# Nanobody Changes Against Hemoglobin Subunit Zeta: Problems and Solutions

The target is hemoglobin subunit zeta from Pelobates, and the binder is a nanobody.

Target sequence: MVLQDSERALIQTFCDKIAPKADALGVEIMERYANAYPQITDYFKKPDSSINKPVMIGHGGKLLISFGDAIKNYDNLKCSLGSLTDLHLNTHNVSREPYKLLNHSILITFAVNFSPEFKNYQMENAWRKFLDEIACVMTSKN

Starting nanobody sequence: QVQLQESGGGLVQAGGSLRLSCAASGSDISGGDMGWYRQAPGKQREFVAISGPDWEFYAGSVKGRFTISRDNAKNTVYLQMNSLEPEDTAVYYCNVLLGGEYYWGQGTQVTVSA

This is the structural model for those sequences.
Amino acid sequence: MVLQDSERALIQTFCDKIAPKADALGVEIMERYANAYPQITDYFKKPDSSINKPVMIGHGGKLLISFGDAIKNYDNLKCSLGSLTDLHLNTHNVSREPYKLLNHSILITFAVNFSPEFKNYQMENAWRKFLDEIACVMTSKN
Amino acid sequence: QVQLQESGGGLVQAGGSLRLSCAASGSDISGGDMGWYRQAPGKQREFVAISGPDWEFYAGSVKGRFTISRDNAKNTVYLQMNSLEPEDTAVYYCNVLLGGEYYWGQGTQVTVSA
């Protein structure tokens, strides 16, 4: 599951396109994700049980910015992902399905917003591998 | 390039079962993410189920009653719907995310009478 040099280059180039739009894309990602997995809102609730929507929506943008940092420091991926440790989807359950669903939501958002740049099997495959590796690192910390 | 055709919808009484099919043509979808969504009149389209290459996920409202499966040799995804309730009445759409593209089918009507 290690990225080849050509795959790393594809992801780095695409991250430059994402960065100016990270906030808006992040909102779209989190809305798609929450539609499929409403229980995600439990991780963003205030003490009064209301949803902290600004924090939830802001998480998507942090995700996208962190991908740029992660690919630049790919050989040290675990250290690069430290800024994402605030989201704990289920630290006592080693289930990967919620992260797979999040990755699915990210890929849809890219497909919808970046035609023709993302309309490419090699680009999609590179992102699937990268996102799966990130999910693996995030779930290994328990 | 990918074309999706849903079938298997219809009228069924509450407690009954239906099996939806979504046949794909134009490309092999075995590496993609294949999903089912539904939309009732006057409501937003909502997630039902997704099958990735080696994982699956269900909306809470259908978990335990609906089963997504795929037959990669037939380039087809299925949704087995058991213990149907009137609130399951909707147009059901399949979709595929593959090759950087997000494809939708035309939808098939499911009506569950009390």
């Amino acid at each position: 599951m290690v990225l080849q040099d050509s795959e790393r280059a594809l992801i780095q180039t695409f991250c430059d396109k994402i960065a100016p739009k990270a906030d808006a894309l992040g909102v779209e990602i989190m809305e798609r994700y929450a539609n499929a997995y409403p229980q995600i809102t439990d991780y963003f609730k205030k003490p009064d049980s209301s949803i902290n929507k600004p924090v939830m929506i802001g998480h998507g943008g942090k995700l996208l910015i962190s991908f740029g940092d992660a690919i630049k420091n790919y050989d040290n991926l675990k250290c690069s992902l430290g800024s994402l440790t605030d989201l704990h989807l289920n630290t006592h359950n080693v289930s990967r399905e919620p992260y797979k669903l999040l990755n699915h939501s990210i890929l849809i958002t890219f497909a919808v917003n970046f035609s023709p740049e993302f309309k490419n099997y090699q680009m999609e495959n590179a992102w699937r591998k990268f996102l799966d590796e990130i999910a693996c690192v995030m779930t290994s910390k328990n | 390039q990918v074309q999706l055709q849903e079938s298997g919808g219809g009228l069924v009484q509450a407690g009954g079962s239906l099996r939806l099919s979504c046949a794909a043509s134009g490309s092999d979808i075995s590496g993609g993410d294949m999903g089912w969504y539904r939309q009732a009149p006057g409501k937003q389209r909502e997630f039902v189920a997704i099958s990735g290459p080696d994982w699956e996920f269900y909306a809470g409202s259908v978990k335990g009653r609906f089963t997504i499966s795929r037959d990669n040799a037939k380039n087809t995804v299925y949704l087995q719907m058991n213990s149907l309730e009137p609130e399951d009445t909707a147009v059901y759409y399949c979709n595929v995310l593959l090759g950087g593209e997000y494809y939708w089918g035309q939808g098939t009507q499911v009506t569950v009478s009390a």

Every structure and every verdict on binding below is computed; no laboratory measurement of affinity supports them. Residues are numbered sequentially along each chain shown.

## Glutamate in place of Asp54

Problem: The template is the starting design, and the change falls in CDR2 of the binder. Does glutamate in place of Asp54 sacrifice predicted binding strength?

Solution: Yes, some predicted strength is sacrificed, and the template stays as it is. In the template, the binder's Asp54 forms a salt bridge with Lys100 of the target. Glutamate carries the same negative charge, yet the model can't place this mutant on the target with any confidence, so no new contact can be read. Since charge is conserved, the likelier culprit is length: glutamate is one carbon longer, and the site may have little room for it.

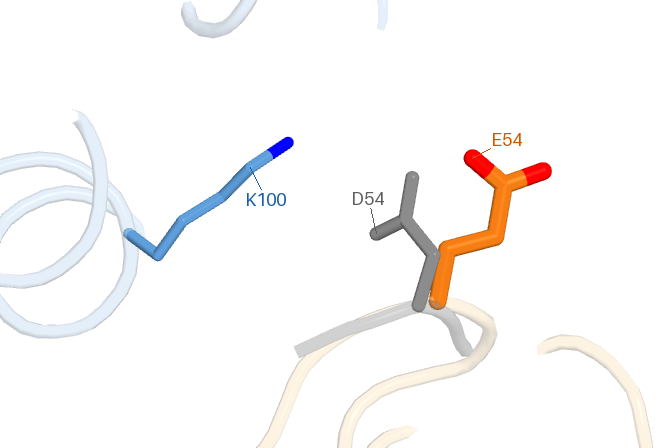
Glutamate in place of Asp54, with the old side chain in gray, the new one in orange and the target's Lys100 in blue. In every panel, a dashed line is a polar contact in that particular model; the text follows the consensus of the predictions, so the two can differ.

## Leucine in place of Gly100

Problem: The template is still the starting design. State whether leucine in place of Gly100, in CDR3 of the binder, is predicted to be favourable or unfavourable for binding.

Solution: Unfavourable, and by a large margin in the prediction; the template is kept. Gly100 has no side chain, and what it offers the target is a hydrogen bond from its own backbone to Glu124. With leucine there, no reliable placement emerges, so that bond can no longer be counted on. A plausible reason is bulk: a branched side chain now needs space where the template has none to fill.

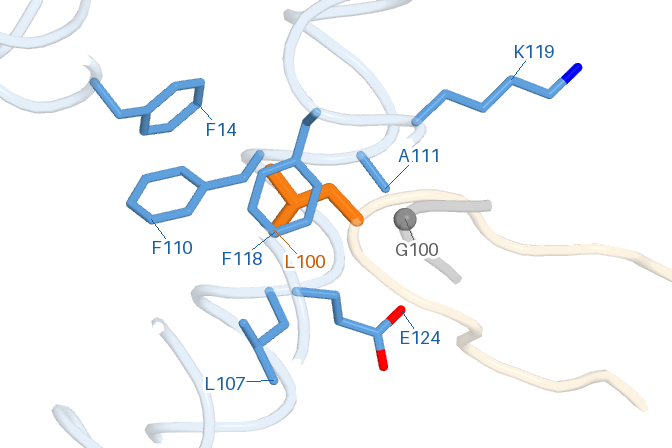
Leucine in place of Gly100, laid onto the earlier design's pose, with target residues including Leu107, Ala111, Phe118 and Glu124.

## Tryptophan in place of Asp33

Problem: The change moves to CDR1, on the same template. How does tryptophan in place of Asp33 alter the way the binder is predicted to recognise the target?

Solution: Predicted recognition worsens greatly, and Asp33 remains. In the template this aspartate does several jobs at once: it forms a salt bridge with the target's Arg128, and it both hydrogen-bonds to His104 and packs against it. The tryptophan mutant has no dependable modelled pose. Tryptophan has no negative charge to offer Arg128 and is far larger than aspartate, and either difference could account for the loss.

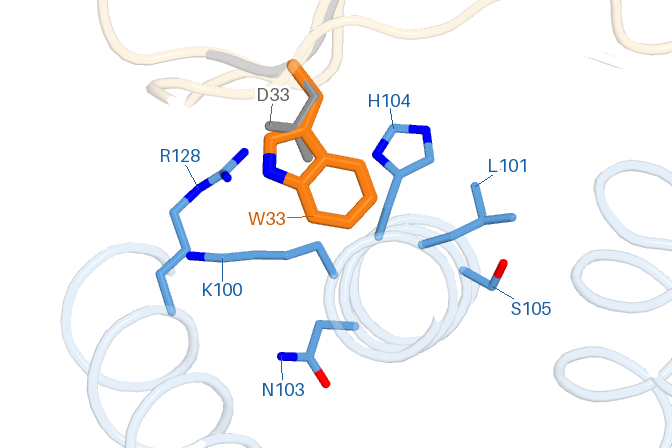
Tryptophan in place of Asp33, laid onto the earlier design's pose, with target residues including Lys100, His104 and Arg128.

## Tryptophan in place of Tyr102

Problem: The starting design is still the template. Would the mutant with tryptophan in place of Tyr102, in CDR3, hurt the binder's predicted grip on the target?

Solution: Yes, it is expected to weaken binding, so Tyr102 stays. The template's tyrosine packs against Ile108 of the target. Tryptophan is also aromatic and might be expected to do the same, but the model doesn't settle on a believable position for the mutant. Its larger ring system may simply be too big for the space beside Ile108.

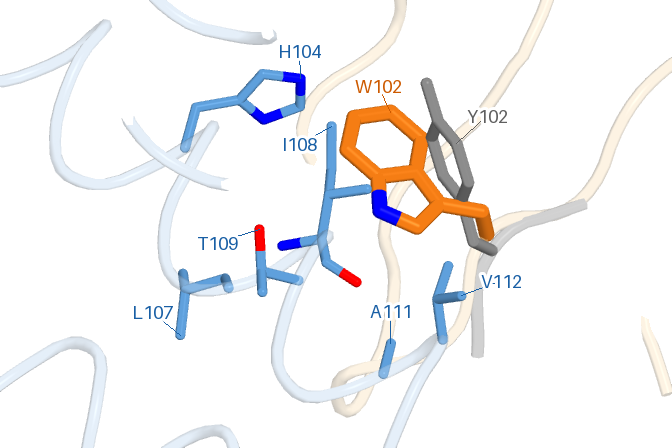
Tryptophan in place of Tyr102, laid onto the earlier design's pose, with target residues including His104, Ile108 and Val112.

## Asparagine in place of Leu97

Problem: The template hasn't changed. Does asparagine in place of Leu97, in CDR3, sacrifice predicted binding strength?

Solution: Yes, a great deal of predicted strength is sacrificed, and the leucine is kept. Leu97 packs against His104, Leu107 and Ile108 of the target, while its backbone hydrogen-bonds to Arg128. The asparagine mutant yields no pose worth trusting. Asparagine is close to leucine in size but polar, so the probable problem is an amide facing a largely greasy patch that gives it little in return.

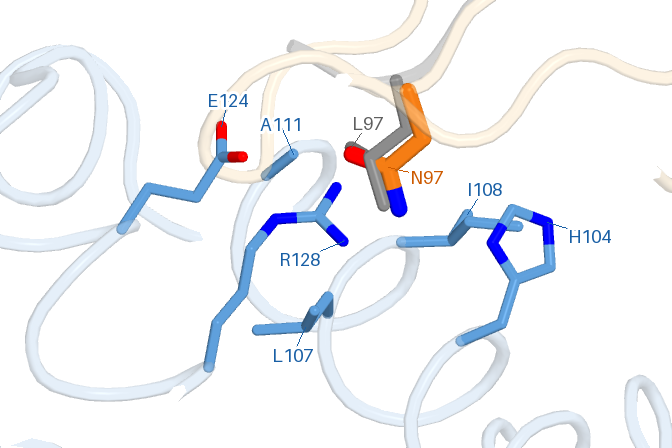
Asparagine in place of Leu97, laid onto the earlier design's pose, with target residues including His104, Leu107, Ile108 and Arg128.

## Phenylalanine in place of Leu98

Problem: The next CDR3 residue is changed on the same template. State whether phenylalanine in place of Leu98 is predicted to be favourable or unfavourable for binding.

Solution: Favourable. The mutant is predicted to bind better and becomes the new template. Leu98 packs against the target's Tyr121, and Phe98 packs against the same residue, so the list of partners doesn't change. What changes is the kind of contact: an aromatic ring now meets an aromatic ring, with more surface than leucine provides. That is a reasonable inference for the gain.

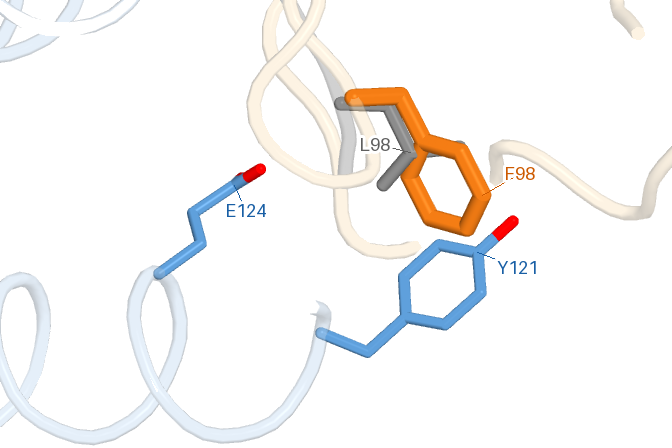
Phenylalanine in place of Leu98, with the target's Tyr121 and Glu124.

## Methionine in place of Ile50

Problem: The template now carries Phe98. How does methionine in place of Ile50, in CDR2, alter the way the binder is predicted to recognise the target?

Solution: Predicted recognition worsens, and Ile50 is retained. Both side chains pack against His104 of the target, so the contacts don't explain the drop. One possibility is flexibility: methionine is a longer, floppier chain than isoleucine, and holding it still against His104 may cost more.

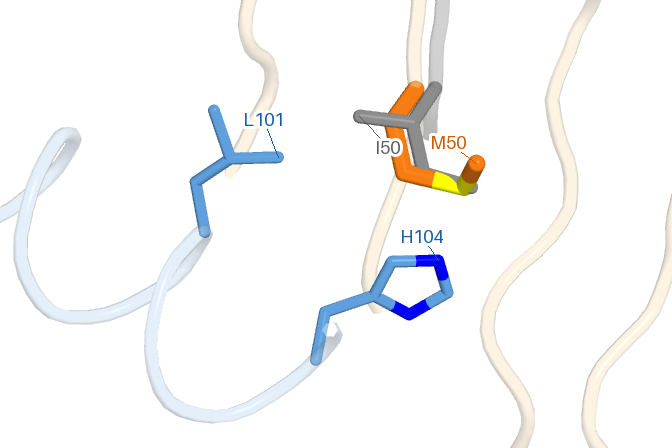
Methionine in place of Ile50, with the target's Leu101 and His104.

## Histidine in place of Phe57

Problem: The template still has Phe98 as its one departure from the starting design. Would the mutant with histidine in place of Phe57, in CDR2, hurt the binder's predicted grip on the target?

Solution: No, it is expected to improve that grip, and His57 joins Phe98 in the template. Phe57 packs against Tyr37, Glu97, Pro98 and Leu101 of the target. His57 keeps all of these except Pro98, and its side chain adds two hydrogen bonds, one to Glu97 and one to the backbone of Ala36. The likely benefit is polarity: the histidine ring can still pack, but it can also satisfy polar groups that phenylalanine leaves unanswered.

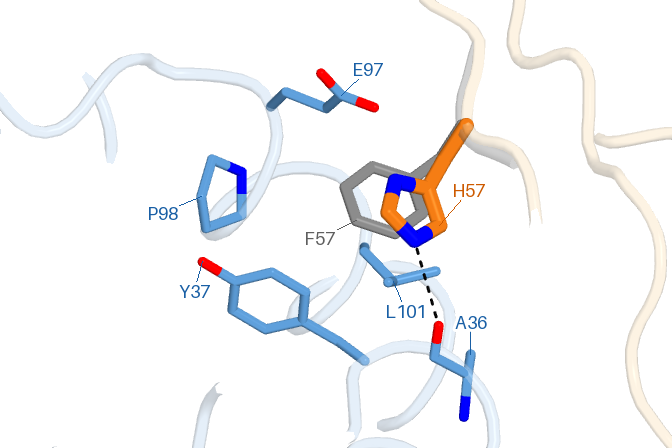
Histidine in place of Phe57, with the target's Ala36, Tyr37, Glu97, Pro98 and Leu101.

## Lysine in place of Gly100

Problem: The template carries Phe98 and His57. Does lysine in place of Gly100, in CDR3, sacrifice predicted binding strength?

Solution: Yes, the predicted loss is large, and the glycine stays. Gly100 contributes its backbone hydrogen bond to Glu124 of the target. A positive lysine near a negative glutamate looks attractive on paper, yet the mutant gets no confident placement. As with leucine at this position, the simplest inference is that a long side chain doesn't fit, whatever its charge.

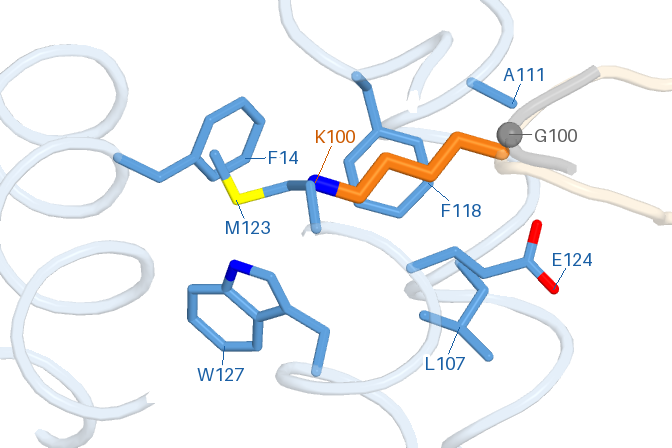
Lysine in place of Gly100, laid onto the earlier design's pose, with target residues including Leu107, Phe118, Glu124 and Trp127.

## Glycine in place of Asp33

Problem: The template is unchanged. State whether glycine in place of Asp33, in CDR1, is predicted to be favourable or unfavourable for binding.

Solution: Unfavourable, with a large predicted loss, so Asp33 is kept. The aspartate's salt bridge with Arg128 and its hydrogen bond and packing at His104 all depend on a side chain that glycine lacks. The model offers no firm pose for the mutant. Glycine can't be too big, so crowding isn't needed to explain failure here; the missing negative charge is the better inference.

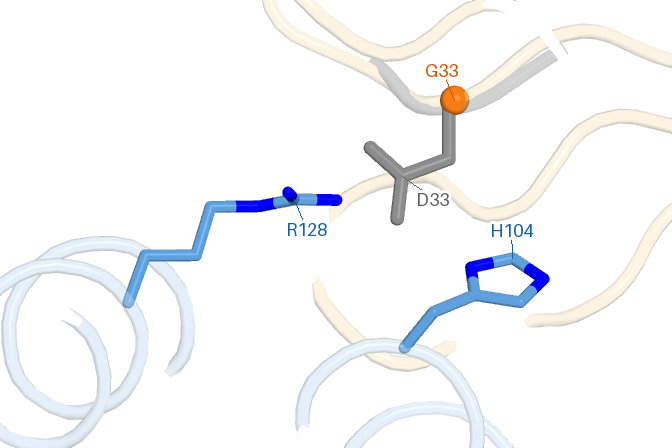
Glycine in place of Asp33, laid onto the earlier design's pose, with the target's His104 and Arg128.

## Aspartate in place of Gly32 with alanine in place of Gly99

Problem: Two glycines change together on the same template, one in CDR1 and one in CDR3. How do aspartate in place of Gly32 and alanine in place of Gly99 alter the way the binder is predicted to recognise the target?

Solution: Predicted recognition worsens greatly, and both glycines remain. In the template, Gly32 makes only slight contact with the target's Arg128, whereas the backbone of Gly99 hydrogen-bonds to Glu124. In the mutant the whole binder settles in a different pose, and neither new residue keeps a lasting contact with the target. The two changes arrive together, so the blame can't be divided between them.

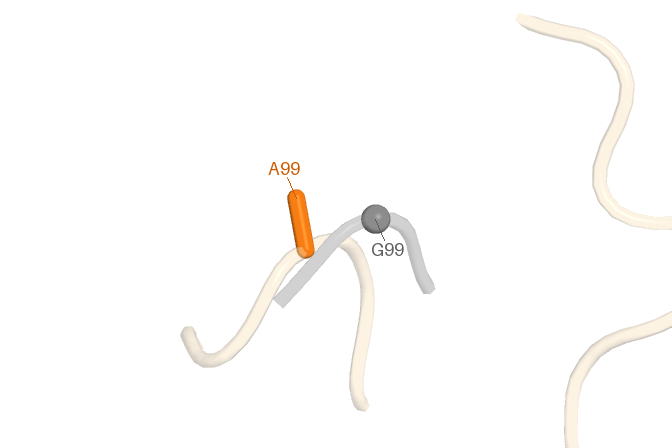
Alanine in place of Gly99, with the old binder laid onto the new pose and no target residue close enough to be drawn.

## Asparagine in place of Asp33

Problem: The template still carries Phe98 and His57. Would the mutant with asparagine in place of Asp33 hurt the binder's predicted grip on the target?

Solution: Yes, it is expected to weaken binding severely, and the aspartate stays. Asparagine is nearly the same size as aspartate and can still hydrogen-bond, but it is neutral, so it can't form the salt bridge with the target's Arg128. No trustworthy pose results. Because so little else differs, this mutant points more directly than the tryptophan and glycine ones to the negative charge as the feature that matters.

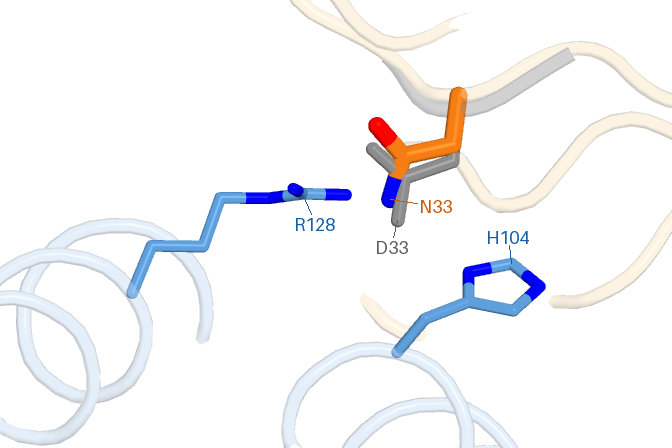
Asparagine in place of Asp33, laid onto the earlier design's pose, with the target's His104 and Arg128.

## Phenylalanine in place of Leu97

Problem: The template is the same. Does phenylalanine in place of Leu97, in CDR3, sacrifice predicted binding strength?

Solution: Yes, and the predicted sacrifice is large, so Leu97 stays. The leucine packs against His104, Leu107 and Ile108 of the target. Phenylalanine keeps Leu107 and Ile108, loses His104 and picks up Ala111. That exchange alone seems too modest for so large a drop. The bulkier ring may strain the fit around it, but the contacts don't prove this.

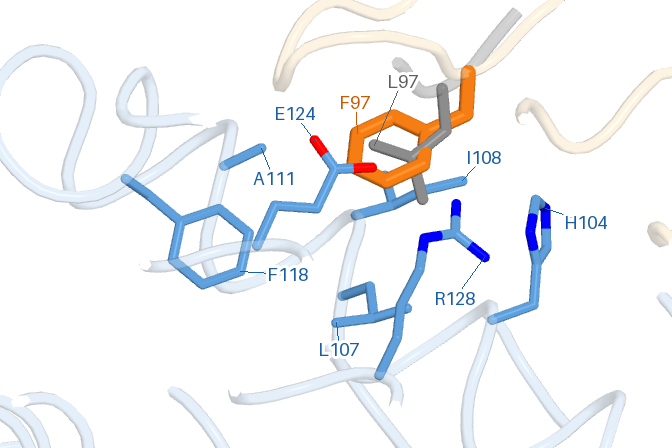
Phenylalanine in place of Leu97, with target residues including His104, Leu107, Ile108 and Ala111.

## Valine in place of Ile50 with threonine in place of Gly100

Problem: One CDR2 change and one CDR3 change are made together on the same template. State whether valine in place of Ile50 plus threonine in place of Gly100 is predicted to be favourable or unfavourable for binding.

Solution: Unfavourable, and heavily so in the prediction; neither change is kept. The template's Ile50 packs against His104 of the target, and the backbone of Gly100 hydrogen-bonds to Glu124. The double mutant has no clear pose. This pair can't separate the two effects, but leucine and lysine also fail at position 100, which makes threonine the stronger suspect.

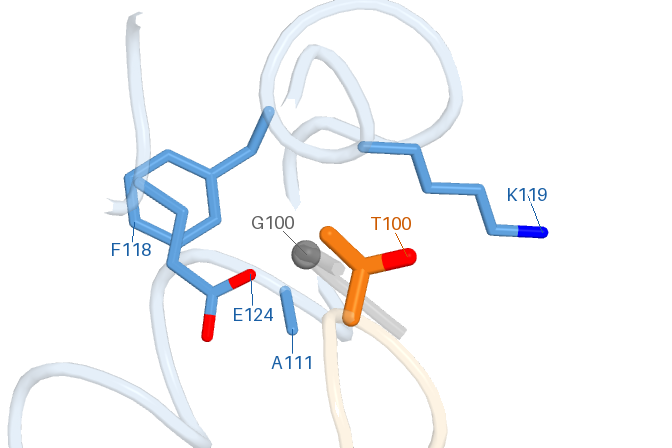
Threonine in place of Gly100, with the target's Ala111, Phe118, Lys119 and Glu124.

## Methionine in place of Glu101

Problem: The template still carries Phe98 and His57. How does methionine in place of Glu101, in CDR3, alter the way the binder is predicted to recognise the target?

Solution: Predicted recognition is essentially unchanged, and the template keeps its glutamate. Glu101 packs against the target's Lys119 and forms a salt bridge with it. Methionine gives up the salt bridge but still packs there, and the binder's Tyr102 gains packing against Val112. The lost charge pairing and the retained or added packing may roughly cancel out.

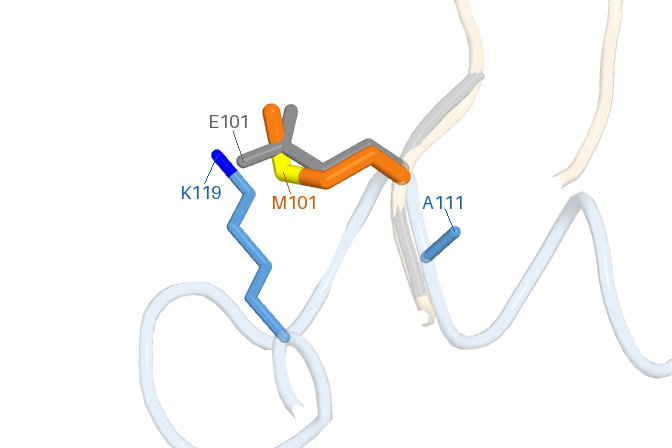
Methionine in place of Glu101, with the target's Ala111 and Lys119.

## Valine in place of Ile50 with leucine in place of Tyr102

Problem: Two changes, in CDR2 and CDR3, are again made together on that template. Would the mutant with valine in place of Ile50 and leucine in place of Tyr102 hurt the binder's predicted grip on the target?

Solution: No, it is expected to improve the grip, and both changes enter the template. Val50 packs against His104 of the target, just as Ile50 does. Leu102 keeps the tyrosine's packing against Ile108 and adds Val112, while the binder's Leu97 loses its packing against His104. The added greasy contact makes leucine a plausible source of the gain, but no mutant tests either change alone, so the credit stays shared.

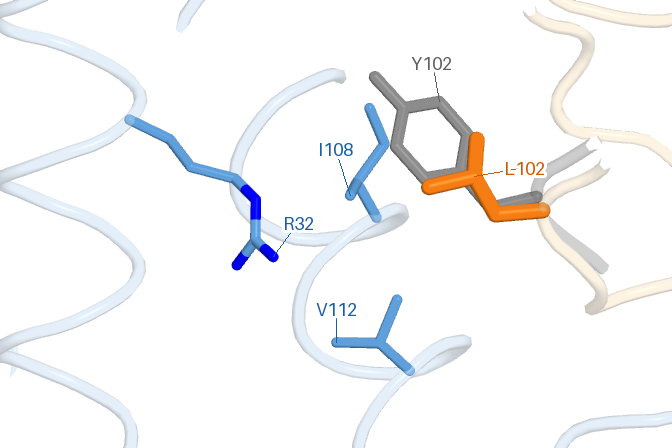
Leucine in place of Tyr102, with the target's Arg32, Ile108 and Val112.

## Asparagine in place of Asp33 with threonine in place of Leu102

Problem: The template now carries Phe98, His57, Val50 and Leu102. Do asparagine in place of Asp33 and threonine in place of Leu102 together sacrifice predicted binding strength?

Solution: Yes, very much so in the prediction, and the template is kept. Asp33 provides the salt bridge with Arg128 and the contacts with His104; Leu102 packs against Ile108 and Val112 of the target. The double mutant can't be placed with confidence. Asparagine at position 33 fails by itself on an earlier template, so the lost charge could be enough to explain this result. Whether threonine adds to the harm is unknown.

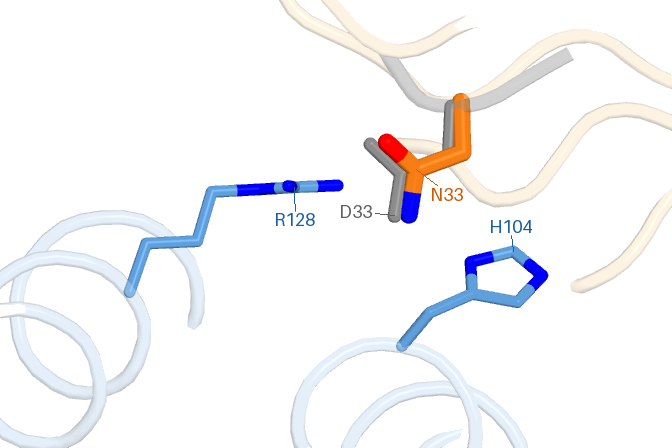
Asparagine in place of Asp33, laid onto the earlier design's pose, with the target's His104 and Arg128.

## Phenylalanine in place of Trp55 with alanine in place of Leu102

Problem: The same four-change template is used. State whether phenylalanine in place of Trp55, in CDR2, plus alanine in place of Leu102, in CDR3, is predicted to be favourable or unfavourable for binding.

Solution: Unfavourable, with a plain predicted loss, so neither change is kept. Trp55 packs against Lys100, Leu101 and His104 of the target; Phe55 loses Leu101. Leu102 packs against Ile108 and Val112, while Ala102 only grazes Ala111 and Val112. Elsewhere, the binder's His57 no longer packs against Glu97, and its Asp54, now packed against Lys100, lies near the like-charged Asp132. Both new side chains are smaller, so lost packing is a fair inference, though the share owed to each is unclear.

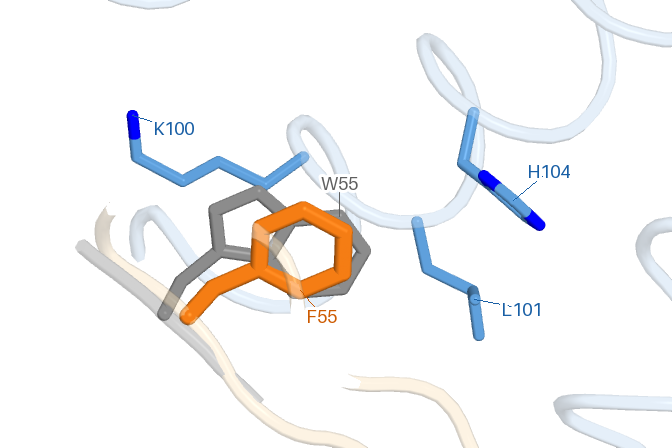
Phenylalanine in place of Trp55, with the target's Lys100, Leu101 and His104.

## The best design

The best design overall is the last template, which carries Val50, His57, Phe98 and Leu102. It is predicted to bind far better than the starting design.

Best nanobody sequence: QVQLQESGGGLVQAGGSLRLSCAASGSDISGGDMGWYRQAPGKQREFVAVSGPDWEHYAGSVKGRFTISRDNAKNTVYLQMNSLEPEDTAVYYCNVLFGGELYWGQGTQVTVSA

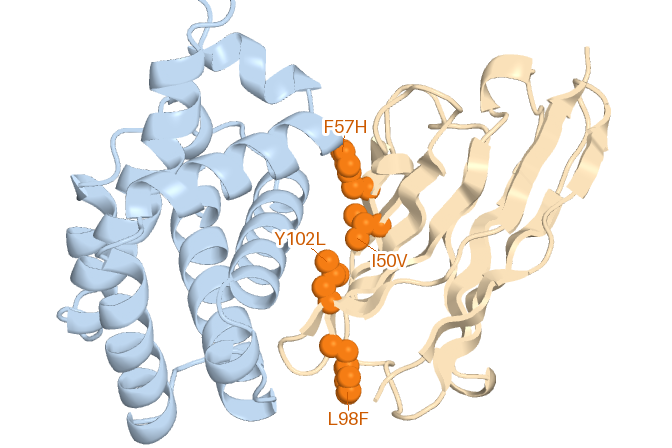
The whole final complex, with the target in pale blue, the binder in pale orange and the side chains that differ from the start as orange spheres.

## What this target wants from a binder

The predictions favor a binder that matches charge at a few points and fills a greasy strip between them. Position 33 needs a negative side chain facing Arg128 and His104: tryptophan, glycine and asparagine all fail there. Position 54 favors aspartate for Lys100, and even the longer glutamate is predicted to be worse.

The greasy strip includes Leu107, Ile108 and Val112. Position 97 favors leucine, since polar asparagine and bulkier phenylalanine both cost a lot. At position 102, leucine appears in a winning pair, whereas tryptophan does worse; threonine and alanine appear only in losing pairs, so the case against them is weaker. Position 50, against His104, seems to accept valine but not methionine, although valine is never tested alone.

Aromatic side chains are favored at two points. Phenylalanine at position 98 suits Tyr121, and histidine at position 57 combines packing with hydrogen bonds to Glu97 and the backbone of Ala36. Tryptophan at position 55 is worth keeping, but its replacement is tested only alongside another change.

Position 100 should stay glycine, with its backbone bonded to Glu124: leucine and lysine each fail, and threonine fails in a pair. Gly99 is best left alone too, though its one test also alters Gly32. Position 101 is more forgiving, as glutamate and methionine are predicted to do about equally well beside Lys119.

Above all, the predictions advise against removing the charge at position 33, adding a side chain at position 100, or placing polar or oversized groups at position 97.